User: Which surface of the target is this minibinder modeled on? The target is the C1q domain of adipolin from Xenopus tropicalis.

Target sequence: YRRVDEGFHCRLKGQVIVDKKTLVELQNFQMPTAKGSFLRGSGLNLATGRFTASVPGIYQFSAHVHIDHSEIKSKAQLRPRDNVRVLICIESMCHRYTSLEVIAGLESNSKIFTVHVQGLLQLQVGQYTSIFVDNSAGAPITVQNGSDFMGILMGL

Starting binder, 67 residues: QRFNIDEEHFQRAPIEDQIEFLRFLIRRFEDDDDDDDDDKEIKRYLEQALQYLEEQYQILEFLRRRQ

A model of the two together, with the target as the first chain:
Amino acid sequence: YRRVDEGFHCRLKGQVIVDKKTLVELQNFQMPTAKGSFLRGSGLNLATGRFTASVPGIYQFSAHVHIDHSEIKSKAQLRPRDNVRVLICIESMCHRYTSLEVIAGLESNSKIFTVHVQGLLQLQVGQYTSIFVDNSAGAPITVQNGSDFMGILMGL
Amino acid sequence: QRFNIDEEHFQRAPIEDQIEFLRFLIRRFEDDDDDDDDDKEIKRYLEQALQYLEEQYQILEFLRRRQ
């Protein structure tokens, strides 16, 4: 019997443009350089942004996704239904009962804001999780660099 | 592509999960004519795929009841 030490806190390397009505998987995270960030174990692939479980169990995931919707102007009228969703999905299957999801409206006066997603997911060996940004608006938004992804194995 | 889909995993998923995922994708195109031509074509494709899966699901449920 061996304990597996799995945990990470990594930041997005650059900005990501999420076009109108587009669902984007966040990729290209950077190695931790700041105090407090870390990469333990081999589950997180920095290039793909995917964390793959090597041990079955309950994992806690968190993300802070910084969103700017002020810079790219089409004169698309902002609709009451326009929002940004941030999800942590199992193997790209973003389903509201099996994904962690937070919804942020775009009707606020703030043009720059942060979405925090946190929760628990049960994973089998070989399943992976990753962050998705879902832009339902008719104009692009930008995910800022410094957005982050965190995970830790909580238990079996 | 407008969606990052793991097609292999999607094809292996239970039909109920496939249906819910297609509904999730179609939701972004629900409006009163705000869609451009590309949006309308993608929506139509997804709706056709959803209809196919819903029909297959109904057939499977019918067969299950005959057990």
């Amino acid at each position: 019997y061996r304990r597996v030490d799995e945990g990470f806190h990594c930041r997005l390397k650059g900005q990501v443009i999420v076009d109108k009505k587009t669902l984007v998987e966040l990729q290209n995270f950077q190695m931790p350089t700041a105090k407090g960030s870390f990469l333990r174990g081999s589950g997180l692939n920095l290039a793909t942004g995917r964390f793959t479980a090597s041990v079955p169990g309950i994992y806690q995931f968190s993300a802070h996704v910084h969103i700017d919707h002020s810079e790219i102007k089409s004169k698309a009228q902002l609709r009451p239904r326009d929002n940004v969703r941030v999800l942590i999905c199992i193997e790209s299957m973003c389903h509201r009962y099996t994904s962690l999801e937070v919804i942020a409206g775009l009707e606020s006066n703030s043009k720059i804001f942060t979405v925090h997603v946190q929760g628990l997911l049960q994973l089998q060996v070989g399943q992976y999780t990753s962050i998705f940004v879902d832009n339902s608006a008719g104009a692009p938004i930008t995910v800022q660099n410094g957005s982050d992804f965190m995970g830790i194995l909580m238990g079996l | 592509q407008r969606f990052n889909i793991d097609e292999e995993h999607f094809q292996r998923a239970p039909i109920e999960d496939q249906i819910e995922f297609l509904r999730f994708l179609i939701r972004r195109f629900e409006d009163d004519d705000d869609d451009d031509d590309d949006d309308k074509e993608i929506k139509r494709y997804l709706e056709q795929a959803l209809q196919y899966l819903e029909e297959q699901y109904q057939i499977l449920e019918f067969l299950r009841r005959r057990q």

Expert: The surface combines several strands with neighboring loops and mixes nonpolar side chains with charged ones. The starting binder cannot be placed on it reliably. All structures and binding changes here are computed, and none has been checked by experiment.

User: What do the binder replacements F10L, D17W and E20N do?

Expert: F10 lies in helix 1 and the others in helix 2, with no established contacts. Predicted binding is weaker. The variant sheds two negative charges, but its placement is too uncertain to say why it suffers.

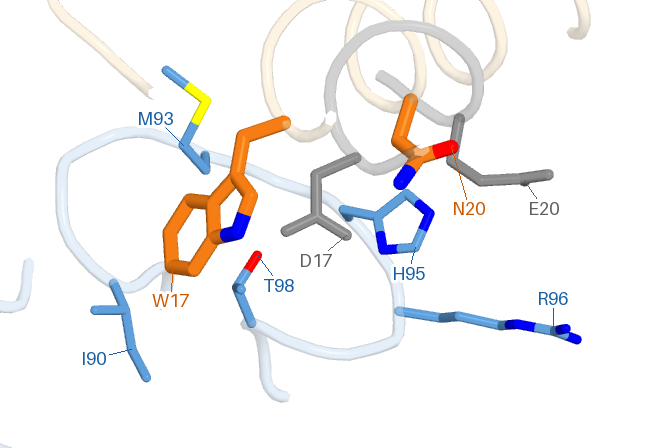
Binder D17W and E20N with target M93, H95 and R96, showing old side chains in gray, new ones in orange and target residues in blue. These views use one predicted model apiece and draw its polar contacts as dashes; some don't hold up in repeat predictions, and the text doesn't count them.

User: And E20T, R27E and D39Y on the starting design?

Expert: These alter charged residues in helices 2 and 3 whose partners are unknown. Computed binding goes down, and no dependable pose emerges to explain it.

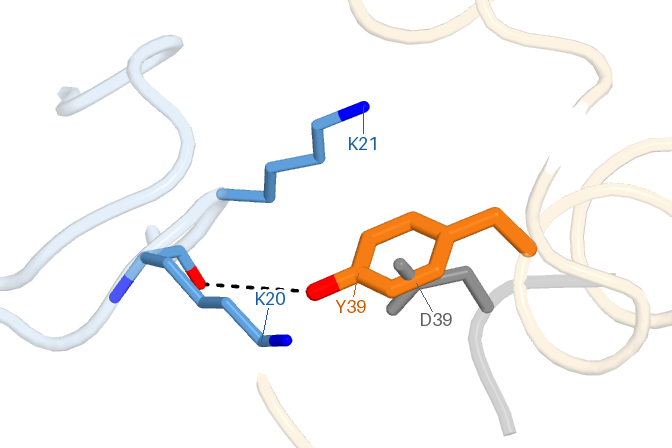
Binder D39Y with target K20 and K21.

User: What about R2Y, D6W, R27E and R28D?

Expert: Two loop residues become aromatic and two helix 2 arginines become acidic, all without known prior contacts. The combination is predicted to impair binding, and the binder's position stays unresolved.

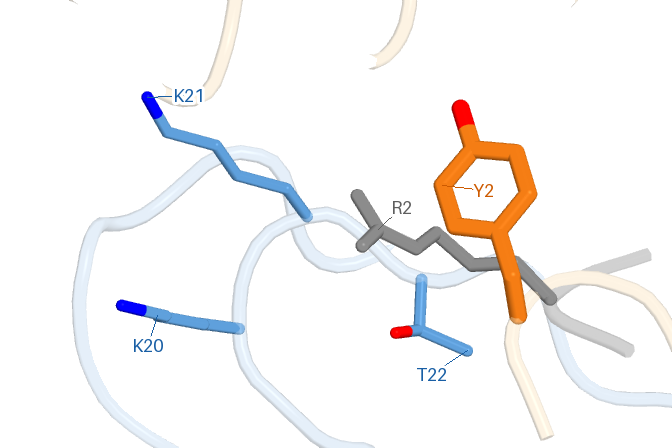
Binder R2Y with target K20, K21 and T22.

User: How do H9P, F24M and E30D fare?

Expert: They affect helix 1, helix 2 and a loop, where the original contacts are undefined. Predicted binding is about the same, although proline often disrupts helices. The pose is still uncertain, and the starting design remains the current lead.

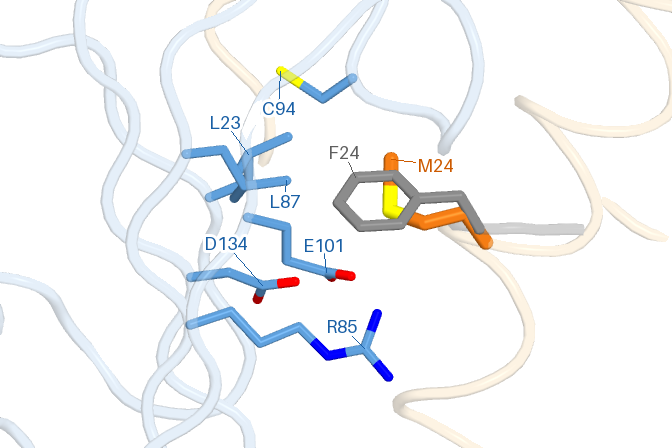
Binder F24M with target L23, R85, L87 and C94.

User: What happens with D6S, F24Q and D35G?

Expert: The variant gives up two loop aspartates and a helix 2 aromatic ring, none with an assignable partner. Computed binding goes down. Losing nonpolar surface could matter, but there is no trustworthy pose to support that.

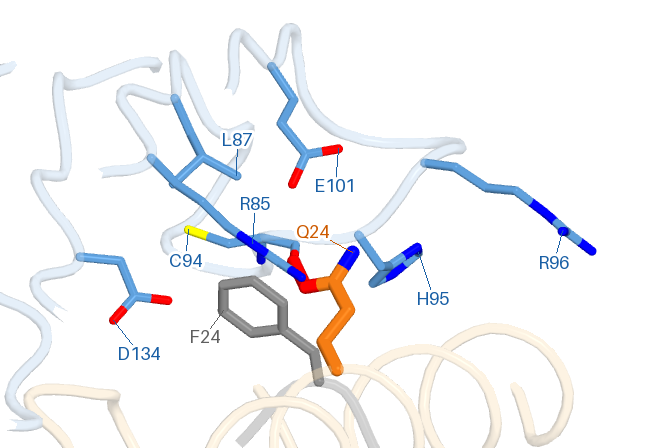
Binder F24Q with target R85, L87, C94 and H95.

User: And R2S, N4Y, F21M and E30D?

Expert: F21 is in helix 2 and the rest are in loops, again with unknown contacts. These replacements are predicted to impair binding, for no evident structural reason.

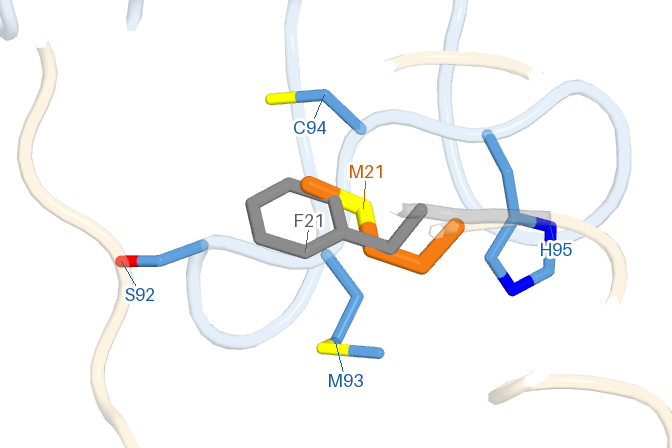
Binder F21M with target S92, M93, C94 and H95.

User: What if F21M comes with R2W, D17L and F24H?

Expert: That changes the opening loop and three helix 2 residues whose partners are undetermined. Predicted binding is weaker, and the variant has no settled placement to interpret.

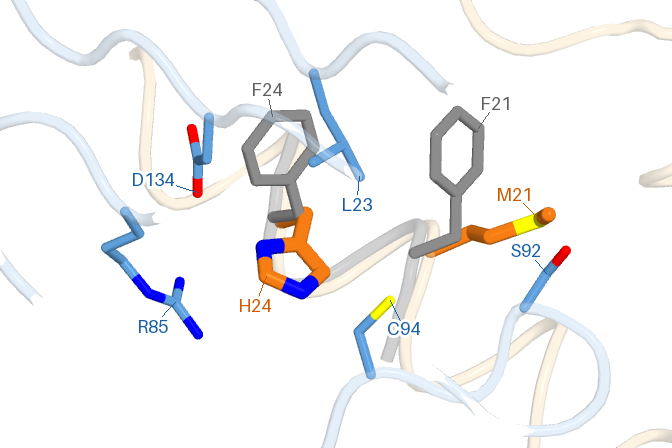
Binder F24H and F21M, with the old binder laid onto the new pose, alongside target L23, R85, S92 and C94.

User: What about F3L, F24V and D35E?

Expert: Two phenylalanines shrink and a loop aspartate lengthens, with no original contacts to go on. Computed binding goes down. Valine suits helices poorly, which might contribute, but the pose remains unclear.

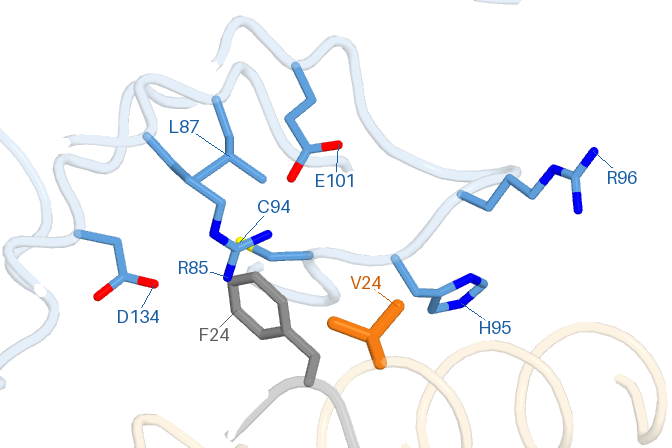
Binder F24V with target R85, L87, C94 and H95.

User: How about F3I, E20W, R28M and D31H?

Expert: E20 and R28 lie in helix 2 and the others in loops, all without defined partners. Predicted binding is essentially unchanged, so the starting design stays the current lead.

This variant does have a readable pose. Binder W20 rests against target H95 and Y97, and binder M28 against target K21, T22, L23 and D134. Binder H31 hydrogen-bonds to target R81, while binder I3 grazes target L23. Plausible contacts alone evidently do not guarantee a predicted gain.

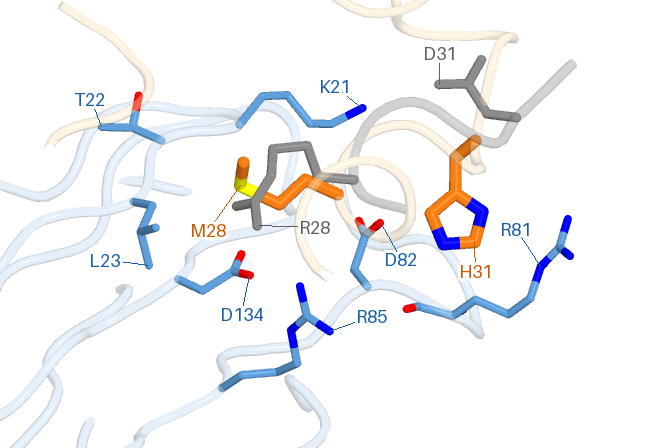
Binder R28M and D31H with target K21, T22, L23, R81 and D134.

User: What do H9A, F21Q and F62A do?

Expert: They change one residue in each helix, none with established contacts. Computed binding goes up sharply, and this variant becomes the current lead.

Binder Q21 hydrogen-bonds to the backbone of target S92 and C94 and lies against M93. Binder A9 meets target E91, while binder A62 makes no lasting contact. The glutamine amide plausibly anchors helix 2 through bonds that neither phenylalanine nor methionine can supply, though its effect cannot be separated from those of the alanines.

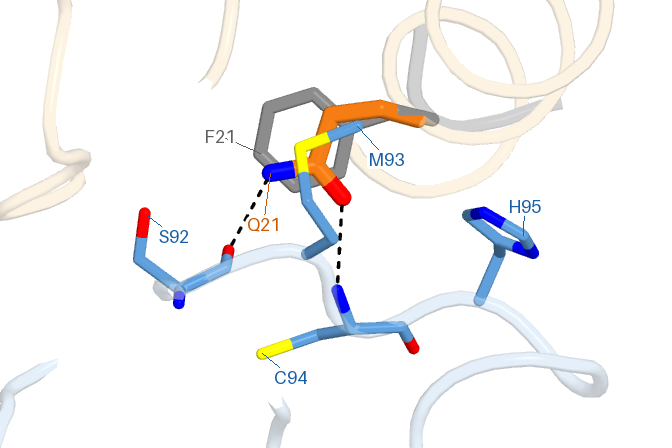
Binder F21Q with target S92, M93, C94 and H95.

User: From that lead, what about D17L, F24L, R27D and D33E?

Expert: In helix 2, D17 hydrogen-bonds to target H95, and F24 nestles against target L23, L87 and C94. Binder R27 forms a salt bridge with target E101 but sits near the target's positive R85. Binder loop residue D33 brushes target R79.

Predicted binding is far weaker, and the binder can no longer be placed reliably. Disturbing several helix 2 contacts at once is a likely cause.

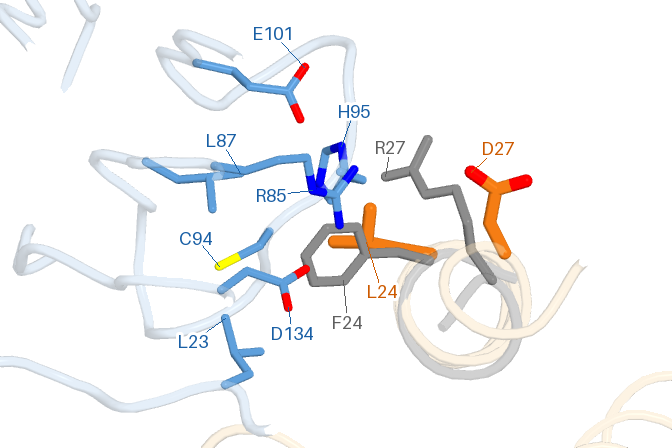
Binder F24L and R27D with target L23, R85, L87, C94 and E101.

User: And I19V, E30Q and D39E?

Expert: Binder I19, in helix 2, has no persistent target contact. Loop residue E30 skims target R81, and D39 in helix 3 forms a salt bridge with target K21. The set is predicted to impair binding.

Binder V19 still has no steady partner, Q30 leans on target R79, and E39 keeps the bridge. Elsewhere, binder A13 meets target M93, binder E20 pairs with target R96, and binder D34 trades its salt bridge with target K21 for a backbone hydrogen bond. These contacts do not clearly explain the decline.

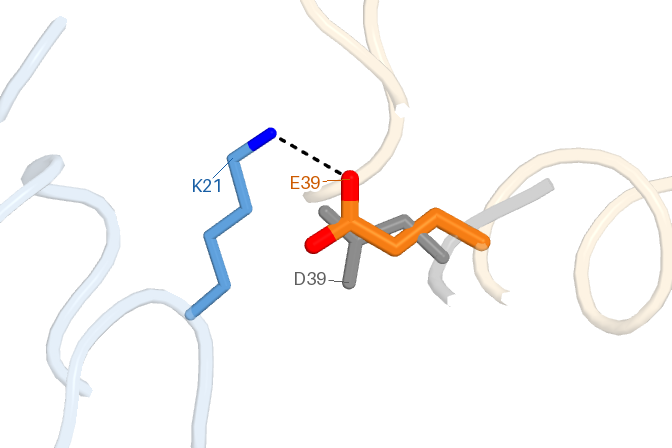
Binder D39E with target K21.

User: What happens with N4Q, R27S, R28I and F29Y?

Expert: Binder N4, in the opening loop, only brushes target L23, E25, S92 and F132. In helix 2, R27 pairs with target E101 near target R85, R28 pairs with target D134, and F29 rests on target K21. Predicted binding is stronger, and all four replacements enter the current lead.

Binder Q4 makes a backbone-to-backbone hydrogen bond with target L23, lies against V24 and bonds to the backbone of E25. Binder S27 hydrogen-bonds to target R85, which binder F24 now touches too. Binder I28 and Y29 contact target K21, with I28 also reaching target D134. Better strand pairing and less repulsion may outweigh the lost salt bridges, which also include binder D6 to target R50 and binder D39 to target K21.

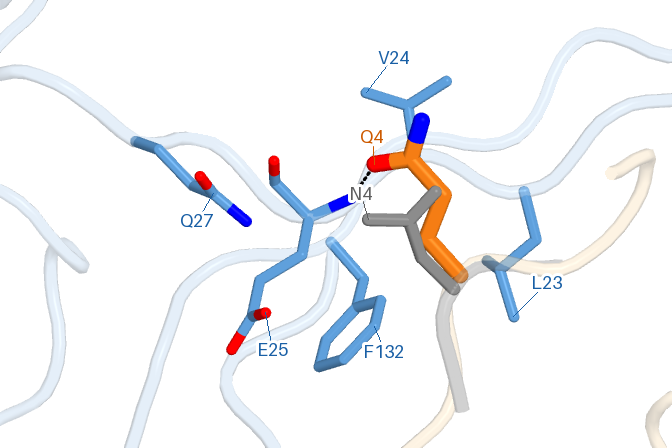
Binder N4Q with target L23, V24, E25 and F132.

User: How do Q21N, D31G, D39M and L53A compare?

Expert: Binder Q21 bonds to the backbone of target S92 and C94. Binder D31 and D39 lightly touch target R81 and K21, respectively, and L53 in helix 3 has no stable target contact. Computed binding goes down slightly.

Binder N21 retains target M93 and C94 but loses the bond to S92. Binder M39 meets target K20 and K21, G31 and A53 lack steady partners, and binder R2 gains contacts with target K20 through T22. Meanwhile, binder A9, F10 and D17 lose interactions with target E91, M93 and H95. Asparagine may be too short to hold this loop as glutamine does, although the other replacements could contribute.

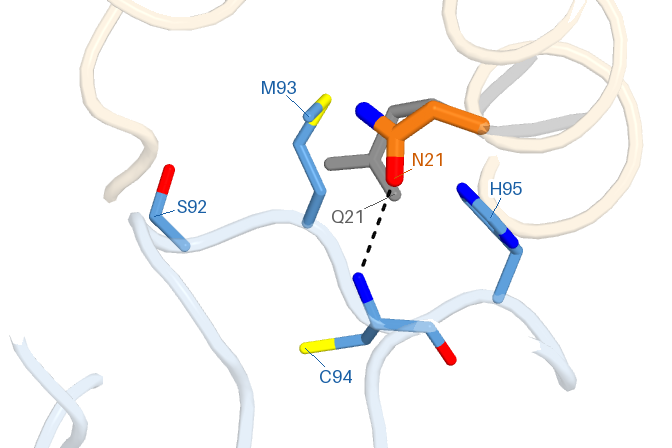
Binder Q21N with target S92, M93, C94 and H95.

User: What about F3L, R23K, I28M and D39E?

Expert: Binder F3 grazes target K21 and L23, and R23 in helix 2 has no regular target partner. Binder I28 sits against target K21 and D134, while D39 just reaches that lysine. Computed binding holds about level, so the current lead is kept.

Binder L3 and K23 contribute little or no contact. Binder M28 adds target T22 and L23, and E39 forms a salt bridge with target K20. Elsewhere, a bridge to target R50 returns while others to target R81 and K21 disappear, so gains and losses may cancel.

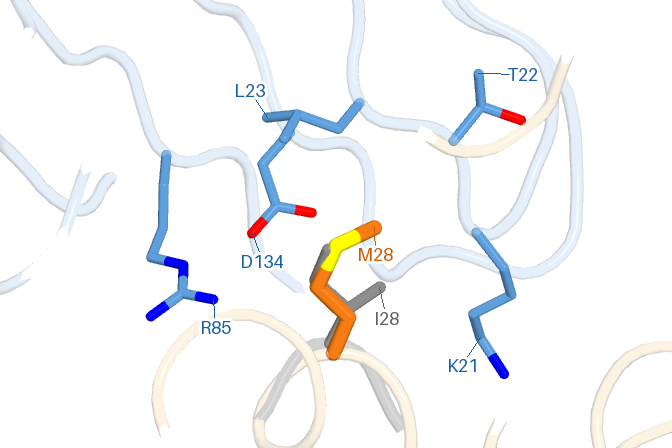
Binder I28M with target K21, T22, L23 and D134.

User: And R2K, F3L, R23K and D35L?

Expert: Binder R2 pairs its backbone with that of target L23, F3 skims target K21 and L23, and binder R23 lacks a steady contact. Binder loop residue D35 forms a salt bridge with target K21. This variant is predicted to improve binding and becomes the current lead.

Binder K2 keeps the backbone bond and adds contact with target T22. Binder L35 lies along target K21, and I28 now reaches target L23, although salt bridges to target R81 and K20 are lost. Binder L3 and K23 remain peripheral and also appeared in the preceding neutral variant, which points tentatively to R2K or D35L. Leucine may suit the nonpolar stem of the target lysine.

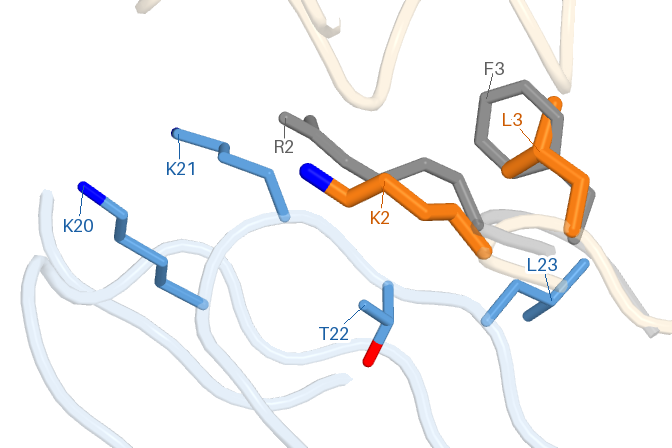
Binder R2K and F3L with target K20, K21, T22 and L23.

User: Which design is best overall?

Expert: That last variant is, carrying R2K, F3L, N4Q, H9A, F21Q, R23K, R27S, R28I, F29Y, D35L and F62A. Its predicted binding is far stronger than the starting design's, with moderate confidence in the modeled interface.

Final sequence: QKLQIDEEAFQRAPIEDQIEQLKFLISIYEDDDDLDDDDKEIKRYLEQALQYLEEQYQILEALRRRQ

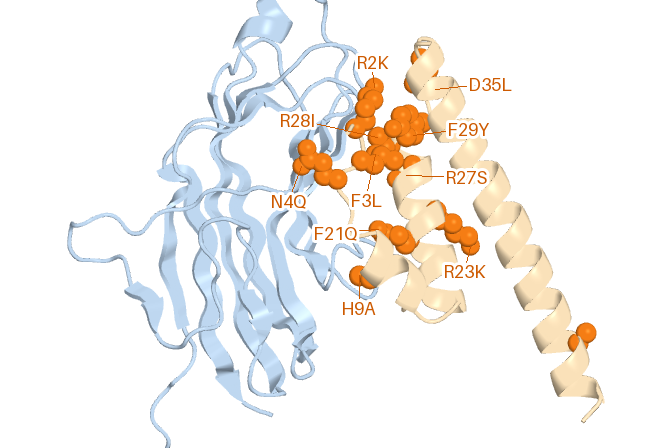
The final complex, with the target pale blue, the binder pale orange and side chains that differ from the start as orange spheres.

User: So what does this target want from a binder?

Expert: The predictions favor an interface built on binder helix 2. Glutamine at 21 reaches the backbone of target S92 and C94, and phenylalanine at 24 covers the patch around target L23, L87 and C94. A small polar residue at 27 suits target R85, and a nonpolar one at 28 fits against target K21, L23 and D134. Binder D17 and E20 meet target H95, with E20 also pairing with target R96.

At the edges, the favored design bonds the backbone of binder positions 2 and 4 to target L23, sets binder A9, F10 and R12 against target E91 and M93, and places binder L35 beside target K21.

The predictions discourage shortening binder Q21, putting smaller aliphatic or polar residues at 24, making 27 acidic, or making 17 hydrophobic. Because every replacement comes in a group, each of these preferences remains an inference.